# Side-chain replacements in a minibinder against a flavodoxin domain-containing protein

The target was a flavodoxin domain-containing protein from Lachnospiraceae.

Target sequence: MKTLIIYHSKTGFTKKYAEWLSEASGCTLLPFDNAKKADFAPYDTVVFASSFQAGTIRKLNAFKNLKLNGKNKIVIVTGCTPPGSPEVDTAVQNNFKTDAGAYKVFYLPGGLSYERMGAAGKLMMSAFCKMIKKSAGEDSEMYSRISHSYDNTSKEYLQPVINYLNSL

Starting binder sequence: MPITFNSKDEQLKAFKQPDGSTVVLIIVDKKLHPFEIDEDGKITSFVKKGVEPKEIKTVELNGKEYTFDLSDESLTPYEFLLFFQ

Structure prediction before any mutation:
Amino acid sequence: MKTLIIYHSKTGFTKKYAEWLSEASGCTLLPFDNAKKADFAPYDTVVFASSFQAGTIRKLNAFKNLKLNGKNKIVIVTGCTPPGSPEVDTAVQNNFKTDAGAYKVFYLPGGLSYERMGAAGKLMMSAFCKMIKKSAGEDSEMYSRISHSYDNTSKEYLQPVINYLNSL
Amino acid sequence: MPITFNSKDEQLKAFKQPDGSTVVLIIVDKKLHPFEIDEDGKITSFVKKGVEPKEIKTVELNGKEYTFDLSDESLTPYEFLLFFQ
Repeated sequence: MKTLIIYHSKTGFTKKYAEWLSEASGCTLLPFDNAKKADFAPYDTVVFASSFQAGTIRKLNAFKNLKLNGKNKIVIVTGCTPPGSPEVDTAVQNNFKTDAGAYKVFYLPGGLSYERMGAAGKLMMSAFCKMIKKSAGEDSEMYSRISHSYDNTSKEYLQPVINYLNSL
Repeated sequence: MPITFNSKDEQLKAFKQPDGSTVVLIIVDKKLHPFEIDEDGKITSFVKKGVEPKEIKTVELNGKEYTFDLSDESLTPYEFLLFFQ
């Protein structure tokens, strides 16, 4: 079995997972922009790694339009909402409404980078942070998640992805 | 029925952006309603409009009155995080 790993990363957290997976598996790694021109015939499996933004998985529709019929298709999506939250499940379902059976989807913890956010996002997160501080307090779990930049990525979170790839 | 937010209403925060627009976040019933006000005073919601308006909120920001339509889809806190992270 031959696997190609493709990634799209704005803040770097997704790129970390893509690089760690490539290192652990020996599989070819390409940025998404380079993969759009790639020949997929040599590969039985394609892994696409990206992140949530504005209710969608970045570049997902472009990935779905690649010529990958008959291949195993895996999606790694990163975000800073806790794994297992209903909101994550809903967001994933919304991105795969008509084609859920065609993709194996893994949600992995990413991070929050105020330094790399767009201006509107940064201000919205600031407003959100102030309102949570007031309503739930500085000691609340939500405030601790949004009050500063952090990196929650870890190599260990790839183990389910590695196990799945080995099972193919 | 019109409902007015005042500046002491802790369910509203507004911030001016460098381009002269203002971002506004309103929380009602634990749901988050993000908006943008452009320099001409035009209000746009970040969340897709889905239904006919039935909940209108009027607030005063910096001596000016704005009317927001909160009838459409909103975000839970964890959805907001996925949306704006």

All structures and binding effects described here were predicted by computation, not measured.

## Round 1: Thr76 to Gln and Leu82 to Ile

Changing binder Thr76 to Gln and Leu82 to Ile was predicted to diminish binding greatly. Loop residue Thr76 had hydrogen-bonded to target Glu87, while helix residue Leu82 had rested against target Phe52, Thr81 and Val88. The variant could not be placed reliably, and neither replacement could be singled out. The starting sequence remained the working design.

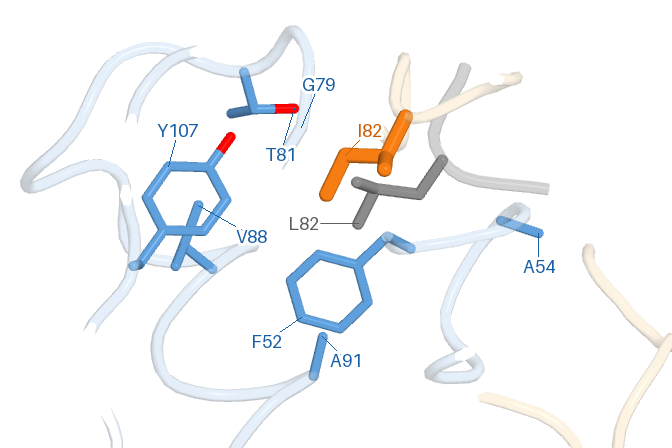
Binder Leu82 to Ile, with the old side chain gray, the new one orange, and target residues including Phe52, Thr81 and Val88 blue. The close-ups each come from a single predicted structure, whose polar contacts are dashed; some don't hold up in repeat predictions, and the text doesn't count them.

## Round 2: Phe83 to Tyr

Replacing Phe83 with Tyr in the binder's helix was computed to be favorable, and it was kept. Both rings lay against target Ala54 and Gly55. The backbone of Tyr83 added a hydrogen bond to target Gln53, and binder Lys13 and Phe84 reached target Lys130 and Gly121, respectively. The new hydroxyl itself had no evident role.

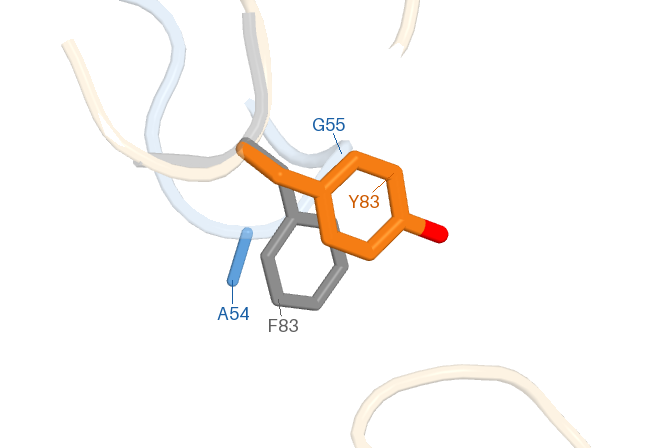
Binder Phe83 to Tyr beside target Ala54 and Gly55.

## Round 3: Ile26 to Met and Thr44 to Ser

Together, Ile26 to Met and Thr44 to Ser were predicted to boost binding, and both joined the working design. In the binder's second strand, Ile26 had only grazed target Met131, whereas Met26 lay against target Met124, Ala127, Phe128 and Met131. Ser44, in the fourth strand, brushed target Ala120. The binder also shifted, bringing its Ile3 onto target Ile132, Ala136 and Met142. Flexible methionine plausibly suited this nonpolar helix face, although its effect was not isolated.

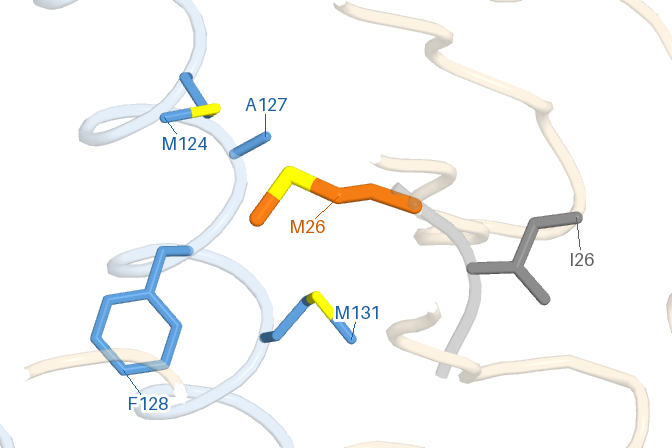
Binder Ile26 to Met with target Met124, Ala127, Phe128 and Met131.

## Round 4: Lys16 to Arg

Lys16 to Arg, in the binder's first strand, left predicted binding about the same and was not adopted. Lysine had hydrogen-bonded to target Thr56, while arginine only skimmed target Gln53, Ala54 and Thr56. That bond apparently contributed little.

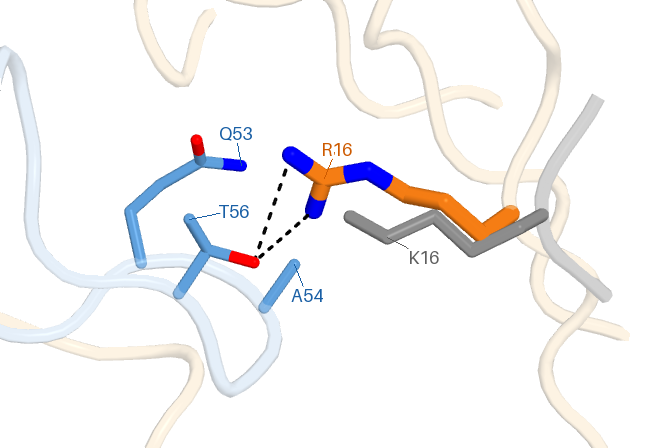
Binder Lys16 to Arg near target Gln53, Ala54 and Thr56.

## Round 5: Phe15 to Gln

The replacement of binder Phe15 with Gln was computed to be highly unfavorable and was dropped. This first-strand phenylalanine had made no consistent target contact in the working design. Glutamine touched target Ala119 and Ala120, but the binder moved, and its Ile3 lost target Ile132, Ala136 and Met142. The rearrangement may have cost more than the new contacts supplied.

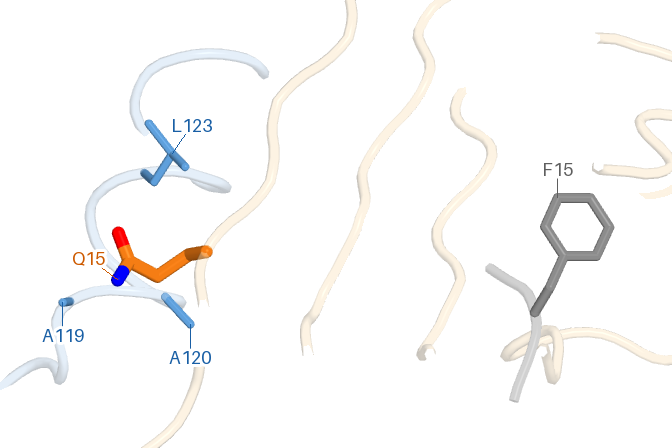
Binder Phe15 to Gln near target Ala119, Ala120 and Leu123, with the old binder overlaid on the new pose.

## Round 6: Ser45 to Asp and Leu81 to Val

Combining Ser45 to Asp with Leu81 to Val was predicted to diminish binding, so neither was kept. Binder position 45, in the fourth strand, grazed target Ala120 and Leu123 either way. In the binder's helix, Leu81 had reached target Cys80, Thr81, Phe128, Met142 and Ile146, of which valine retained only Phe128 and Met142. Its shorter reach was a plausible cause, but the added charge of Asp45 could not be excluded.

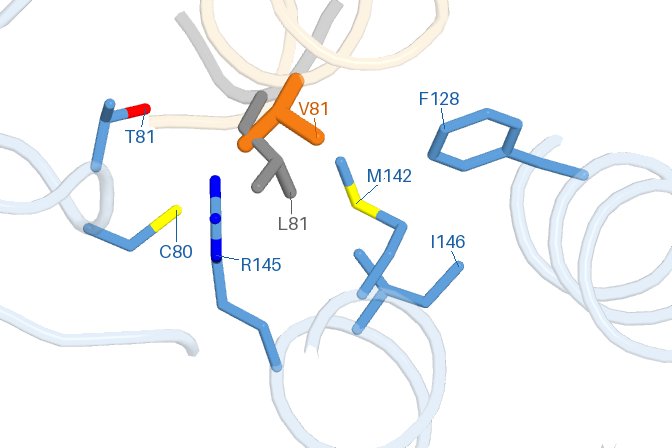
Binder Leu81 to Val among target Cys80, Thr81, Phe128, Met142 and Ile146.

## Round 7: Ile27 to Phe and Leu81 to His

Binding was predicted to diminish sharply with Ile27 to Phe and Leu81 to His, and the working design stood. No dependable bound arrangement emerged. Ile27, in the binder's second strand, had only brushed target Met131, while Leu81 had occupied a largely nonpolar site. Polar histidine may have suited that site poorly, though this round could not separate the replacements.

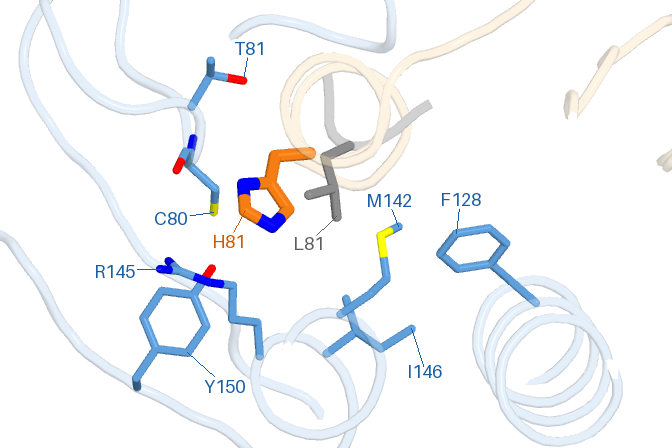
Binder Leu81 to His with target Cys80, Thr81, Phe128, Met142 and Ile146.

## Round 8: Phe80 to Leu

Phe80 to Leu, in the binder's helix, was computed to be unfavorable and was set aside. The ring had spanned target Met124 and Phe128, but leucine reached only Phe128. Aromatic rings often pair well with methionine, so losing that pairing may explain the result.

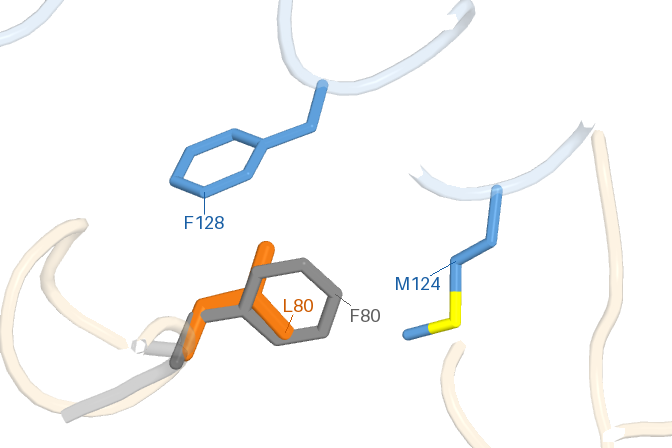
Binder Phe80 to Leu beside target Met124 and Phe128.

## Round 9: Tyr83 to Phe

Reverting binder Tyr83 to Phe was computed to be roughly neutral, so tyrosine stayed. Both residues touched target Ala54, and this time it was phenylalanine whose backbone bonded to target Gln53. That bond therefore did not require tyrosine, whose advantage in round 2 seemed to depend on the earlier sequence or pose.

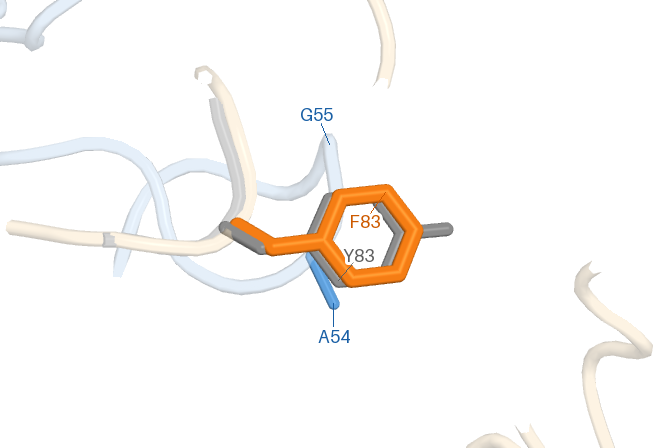
Binder Tyr83 to Phe next to target Ala54 and Gly55.

## Round 10: Leu12 to Arg and Phe84 to Lys

The pair Leu12 to Arg and Phe84 to Lys was computed to be strongly unfavorable and was discarded. Leu12, in the binder's first strand, had leaned on target Phe128, and Phe84, just beyond the helix, had covered target Met117, Met124 and Met125. The variant had no trustworthy placement, perhaps because both replacements brought charge to greasy surfaces.

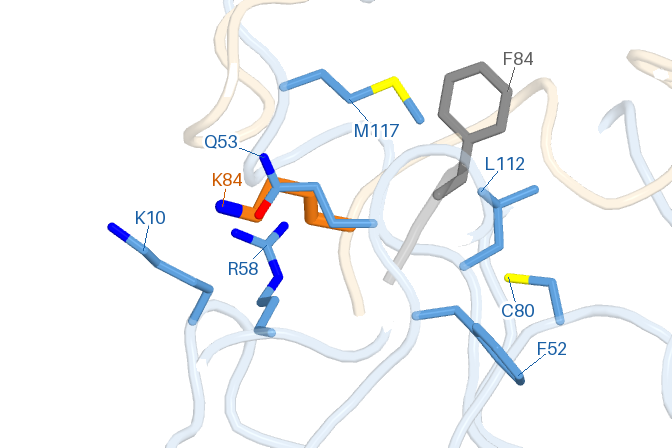
Binder Phe84 to Lys, overlaid on the earlier design's pose, near target Phe52, Cys80, Leu112 and Met117.

## Round 11: Ile43 to Trp and Pro77 to Trp

Changing both Ile43 and Pro77 to Trp was predicted to diminish binding severely, and neither was retained. Ile43, in the binder's fourth strand, had fitted against target Ala120, Gly121 and Met124. Pro77, at the start of the binder's helix, had met target Phe128, Ile132 and Met142. The variant's position was uncertain, and either bulky ring might have crowded its site.

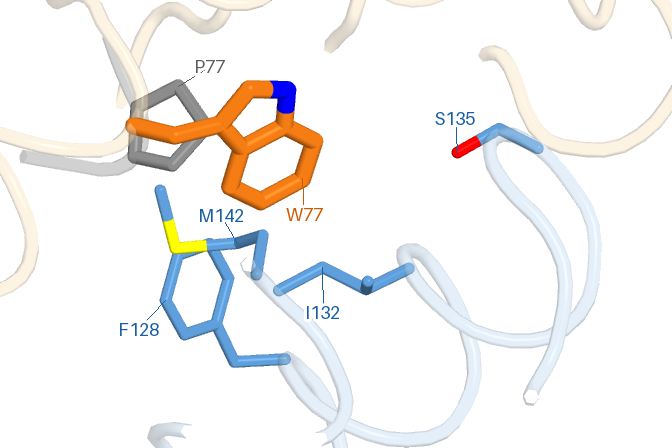
Binder Pro77 to Trp among target Phe128, Ile132, Ser135 and Met142.

## Round 12: Phe84 to Tyr

Predicted binding hardly changed with binder Phe84 to Tyr, and phenylalanine remained. Tyrosine preserved contact with target Met117 and Met124 but lost Met125, which binder Phe80 picked up. This methionine patch appeared to tolerate a hydroxyl when the aromatic ring was still present.

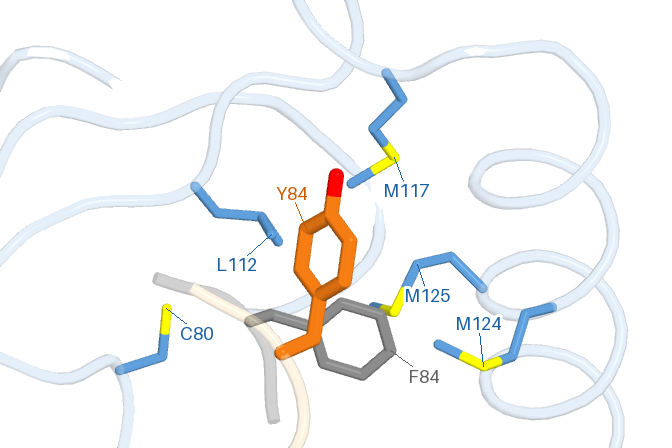
Binder Phe84 to Tyr with target Met117, Met124 and Met125.

## Round 13: Ile27 to Phe

On its own, binder Ile27 to Phe was computed to be about neutral and was not carried forward. The ring settled against target Met131 and Ser135, but the binder shifted and its Ile3 lost target Ile132, Ala136 and Met142, so gains and losses may have cancelled. This pointed to Leu81 to His as the likelier source of trouble in round 7.

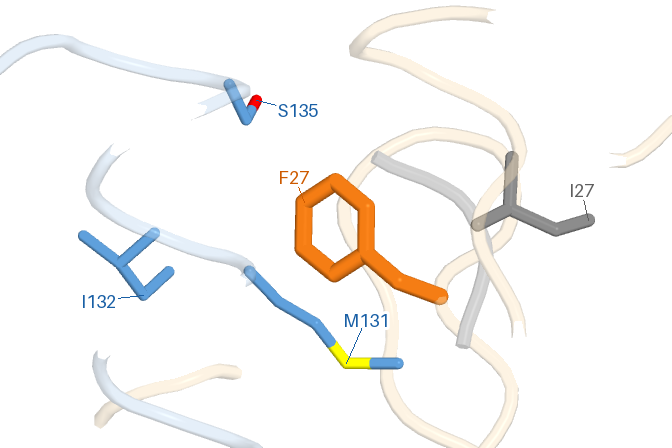
Binder Ile27 to Phe near target Met131, Ile132 and Ser135, with the old binder overlaid on the new pose.

## Round 14: Phe80 to Val

Replacing binder Phe80 with Val was predicted to diminish binding, so the working design kept its ring. Like leucine in round 8, valine held on to target Phe128 but lost Met124. The two results suggested that this position needed reach or aromatic character as well as hydrophobicity.

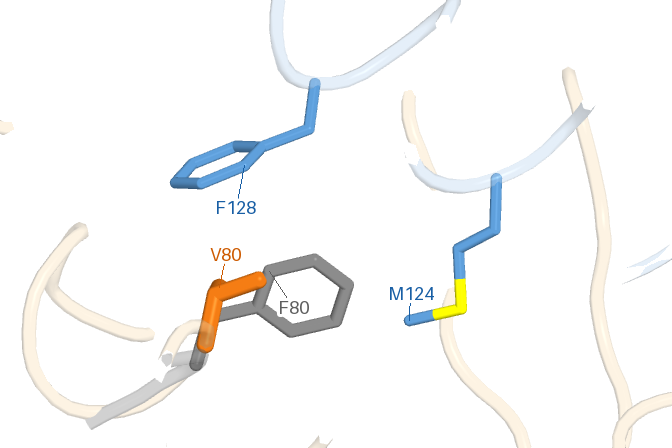
Binder Phe80 to Val beside target Met124 and Phe128.

## Round 15: Tyr78 to Asn

Tyr78 to Asn, in the binder's helix, made little difference to predicted binding and was not kept. Asparagine gave up contact with target Pro82 and Met142, retained the hydrogen bond from its backbone to target Thr81, and added one to target Glu87. The new polar contact may have offset the lost packing.

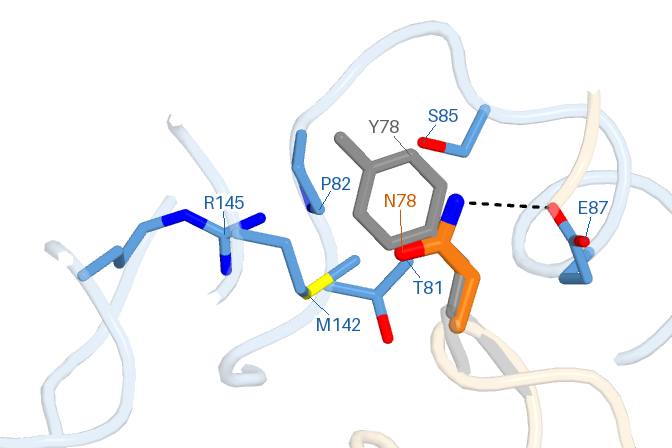
Binder Tyr78 to Asn with target Thr81, Pro82, Glu87 and Met142.

## Round 16: Glu10 to Met and Glu55 to Asp

Glu10 to Met and Glu55 to Asp, both in binder loops, were together predicted to boost binding and entered the working design. Glu10 had touched target Lys134 and hydrogen-bonded to target Ser135, whereas methionine lay against target Met131 and Lys134. Binder Val28 and His33 also gained contact with target Lys134 and Ala127, respectively. Position 55 had no lasting target contact in either form. Wider nonpolar coverage was a plausible explanation, but neither replacement was tested alone.

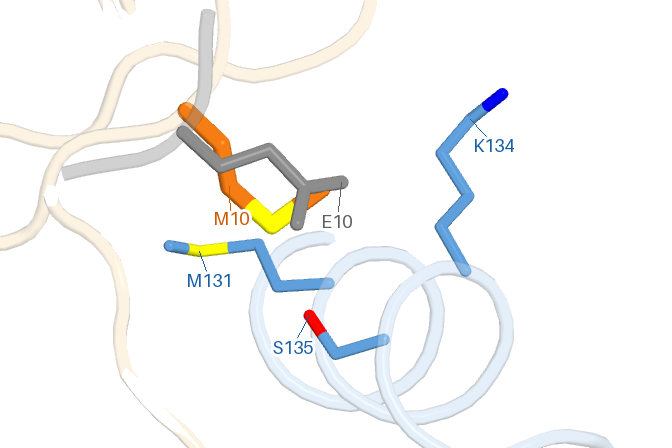
Binder Glu10 to Met near target Met131, Lys134 and Ser135.

## Round 17: Glu79 to Ser

Glu79 to Ser, in the binder's helix, was computed to be very unfavorable and was rejected. Both residues touched target Glu87, so the local contacts did not explain the outcome. Farther away, binder Val24 and Val28 lost target Met124 and Lys134, respectively, although other contacts formed.

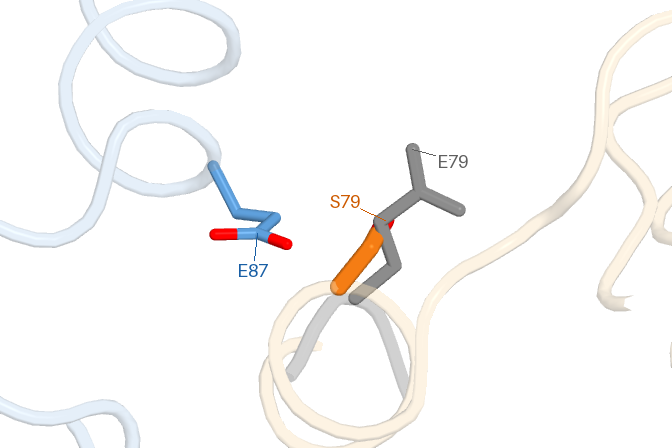
Binder Glu79 to Ser beside target Glu87.

## Round 18: Pro77 to Arg

Changing binder Pro77 to Arg was predicted to diminish binding greatly, and proline stayed. The variant could not be positioned with confidence. Compact proline had nestled against target Phe128, Ile132 and Met142, and it generally suits the start of a helix. Arginine, like tryptophan in round 11, may have been too large for this site.

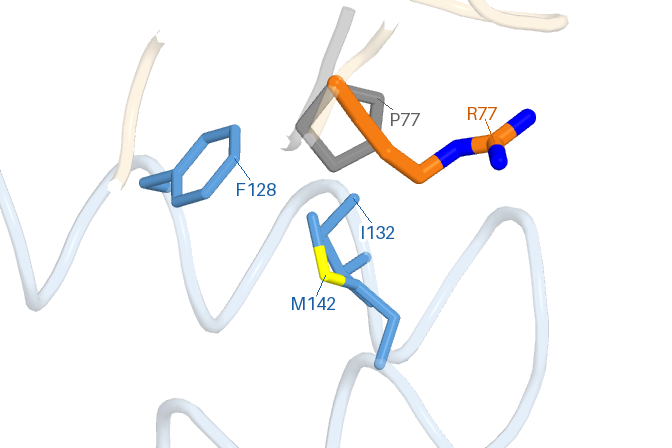
Binder Pro77 to Arg with target Phe128, Ile132 and Met142.

## The final design

The best design carried Glu10 to Met, Ile26 to Met, Thr44 to Ser, Glu55 to Asp and Phe83 to Tyr. Together these were predicted to boost binding greatly over the start, and the interface was modelled with confidence.

Final binder sequence: MPITFNSKDMQLKAFKQPDGSTVVLMIVDKKLHPFEIDEDGKISSFVKKGVEPKDIKTVELNGKEYTFDLSDESLTPYEFLLYFQ

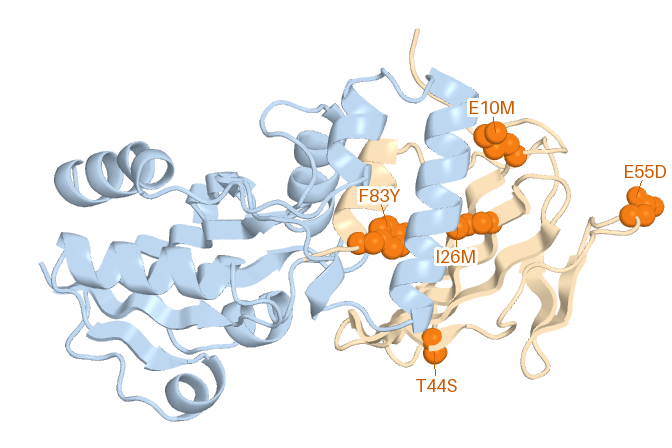
The final complex, with the target pale blue, the binder pale orange and the side chains that differ from the start as orange spheres.

## What the predictions favored against this target

The predictions favored broad nonpolar coverage of the target helix bearing Met124, Ala127, Phe128, Met131 and Ile132. Binder Ile3, Phe5, Met10, Leu12, Met26 and Ile43 supplied much of it, with each methionine arriving as part of a favorable pair. At the edge, binder Asp29 formed salt bridges with target Lys130 and Lys134.

In and around the binder's helix, the predictions favored compact proline at 77, an aromatic ring at 80 and, less directly, leucine's nonpolar reach at 81. Glutamate was strongly preferred to serine at 79, for unclear reasons. Positions 83 and 84 accepted Phe or Tyr, and 78 accepted Tyr or Asn. Binder Thr76 and Leu82, which engaged target Glu87 and Phe52 respectively, fared better as a pair than their replacements.

The changes to avoid, by these predictions, were smaller side chains at binder position 80, serine at 79, arginine at 77 and glutamine at 15. Paired replacements also cautioned, with less certainty, against a short or polar residue at 81, charge at 12 and 84, and tryptophan at 43 and 77.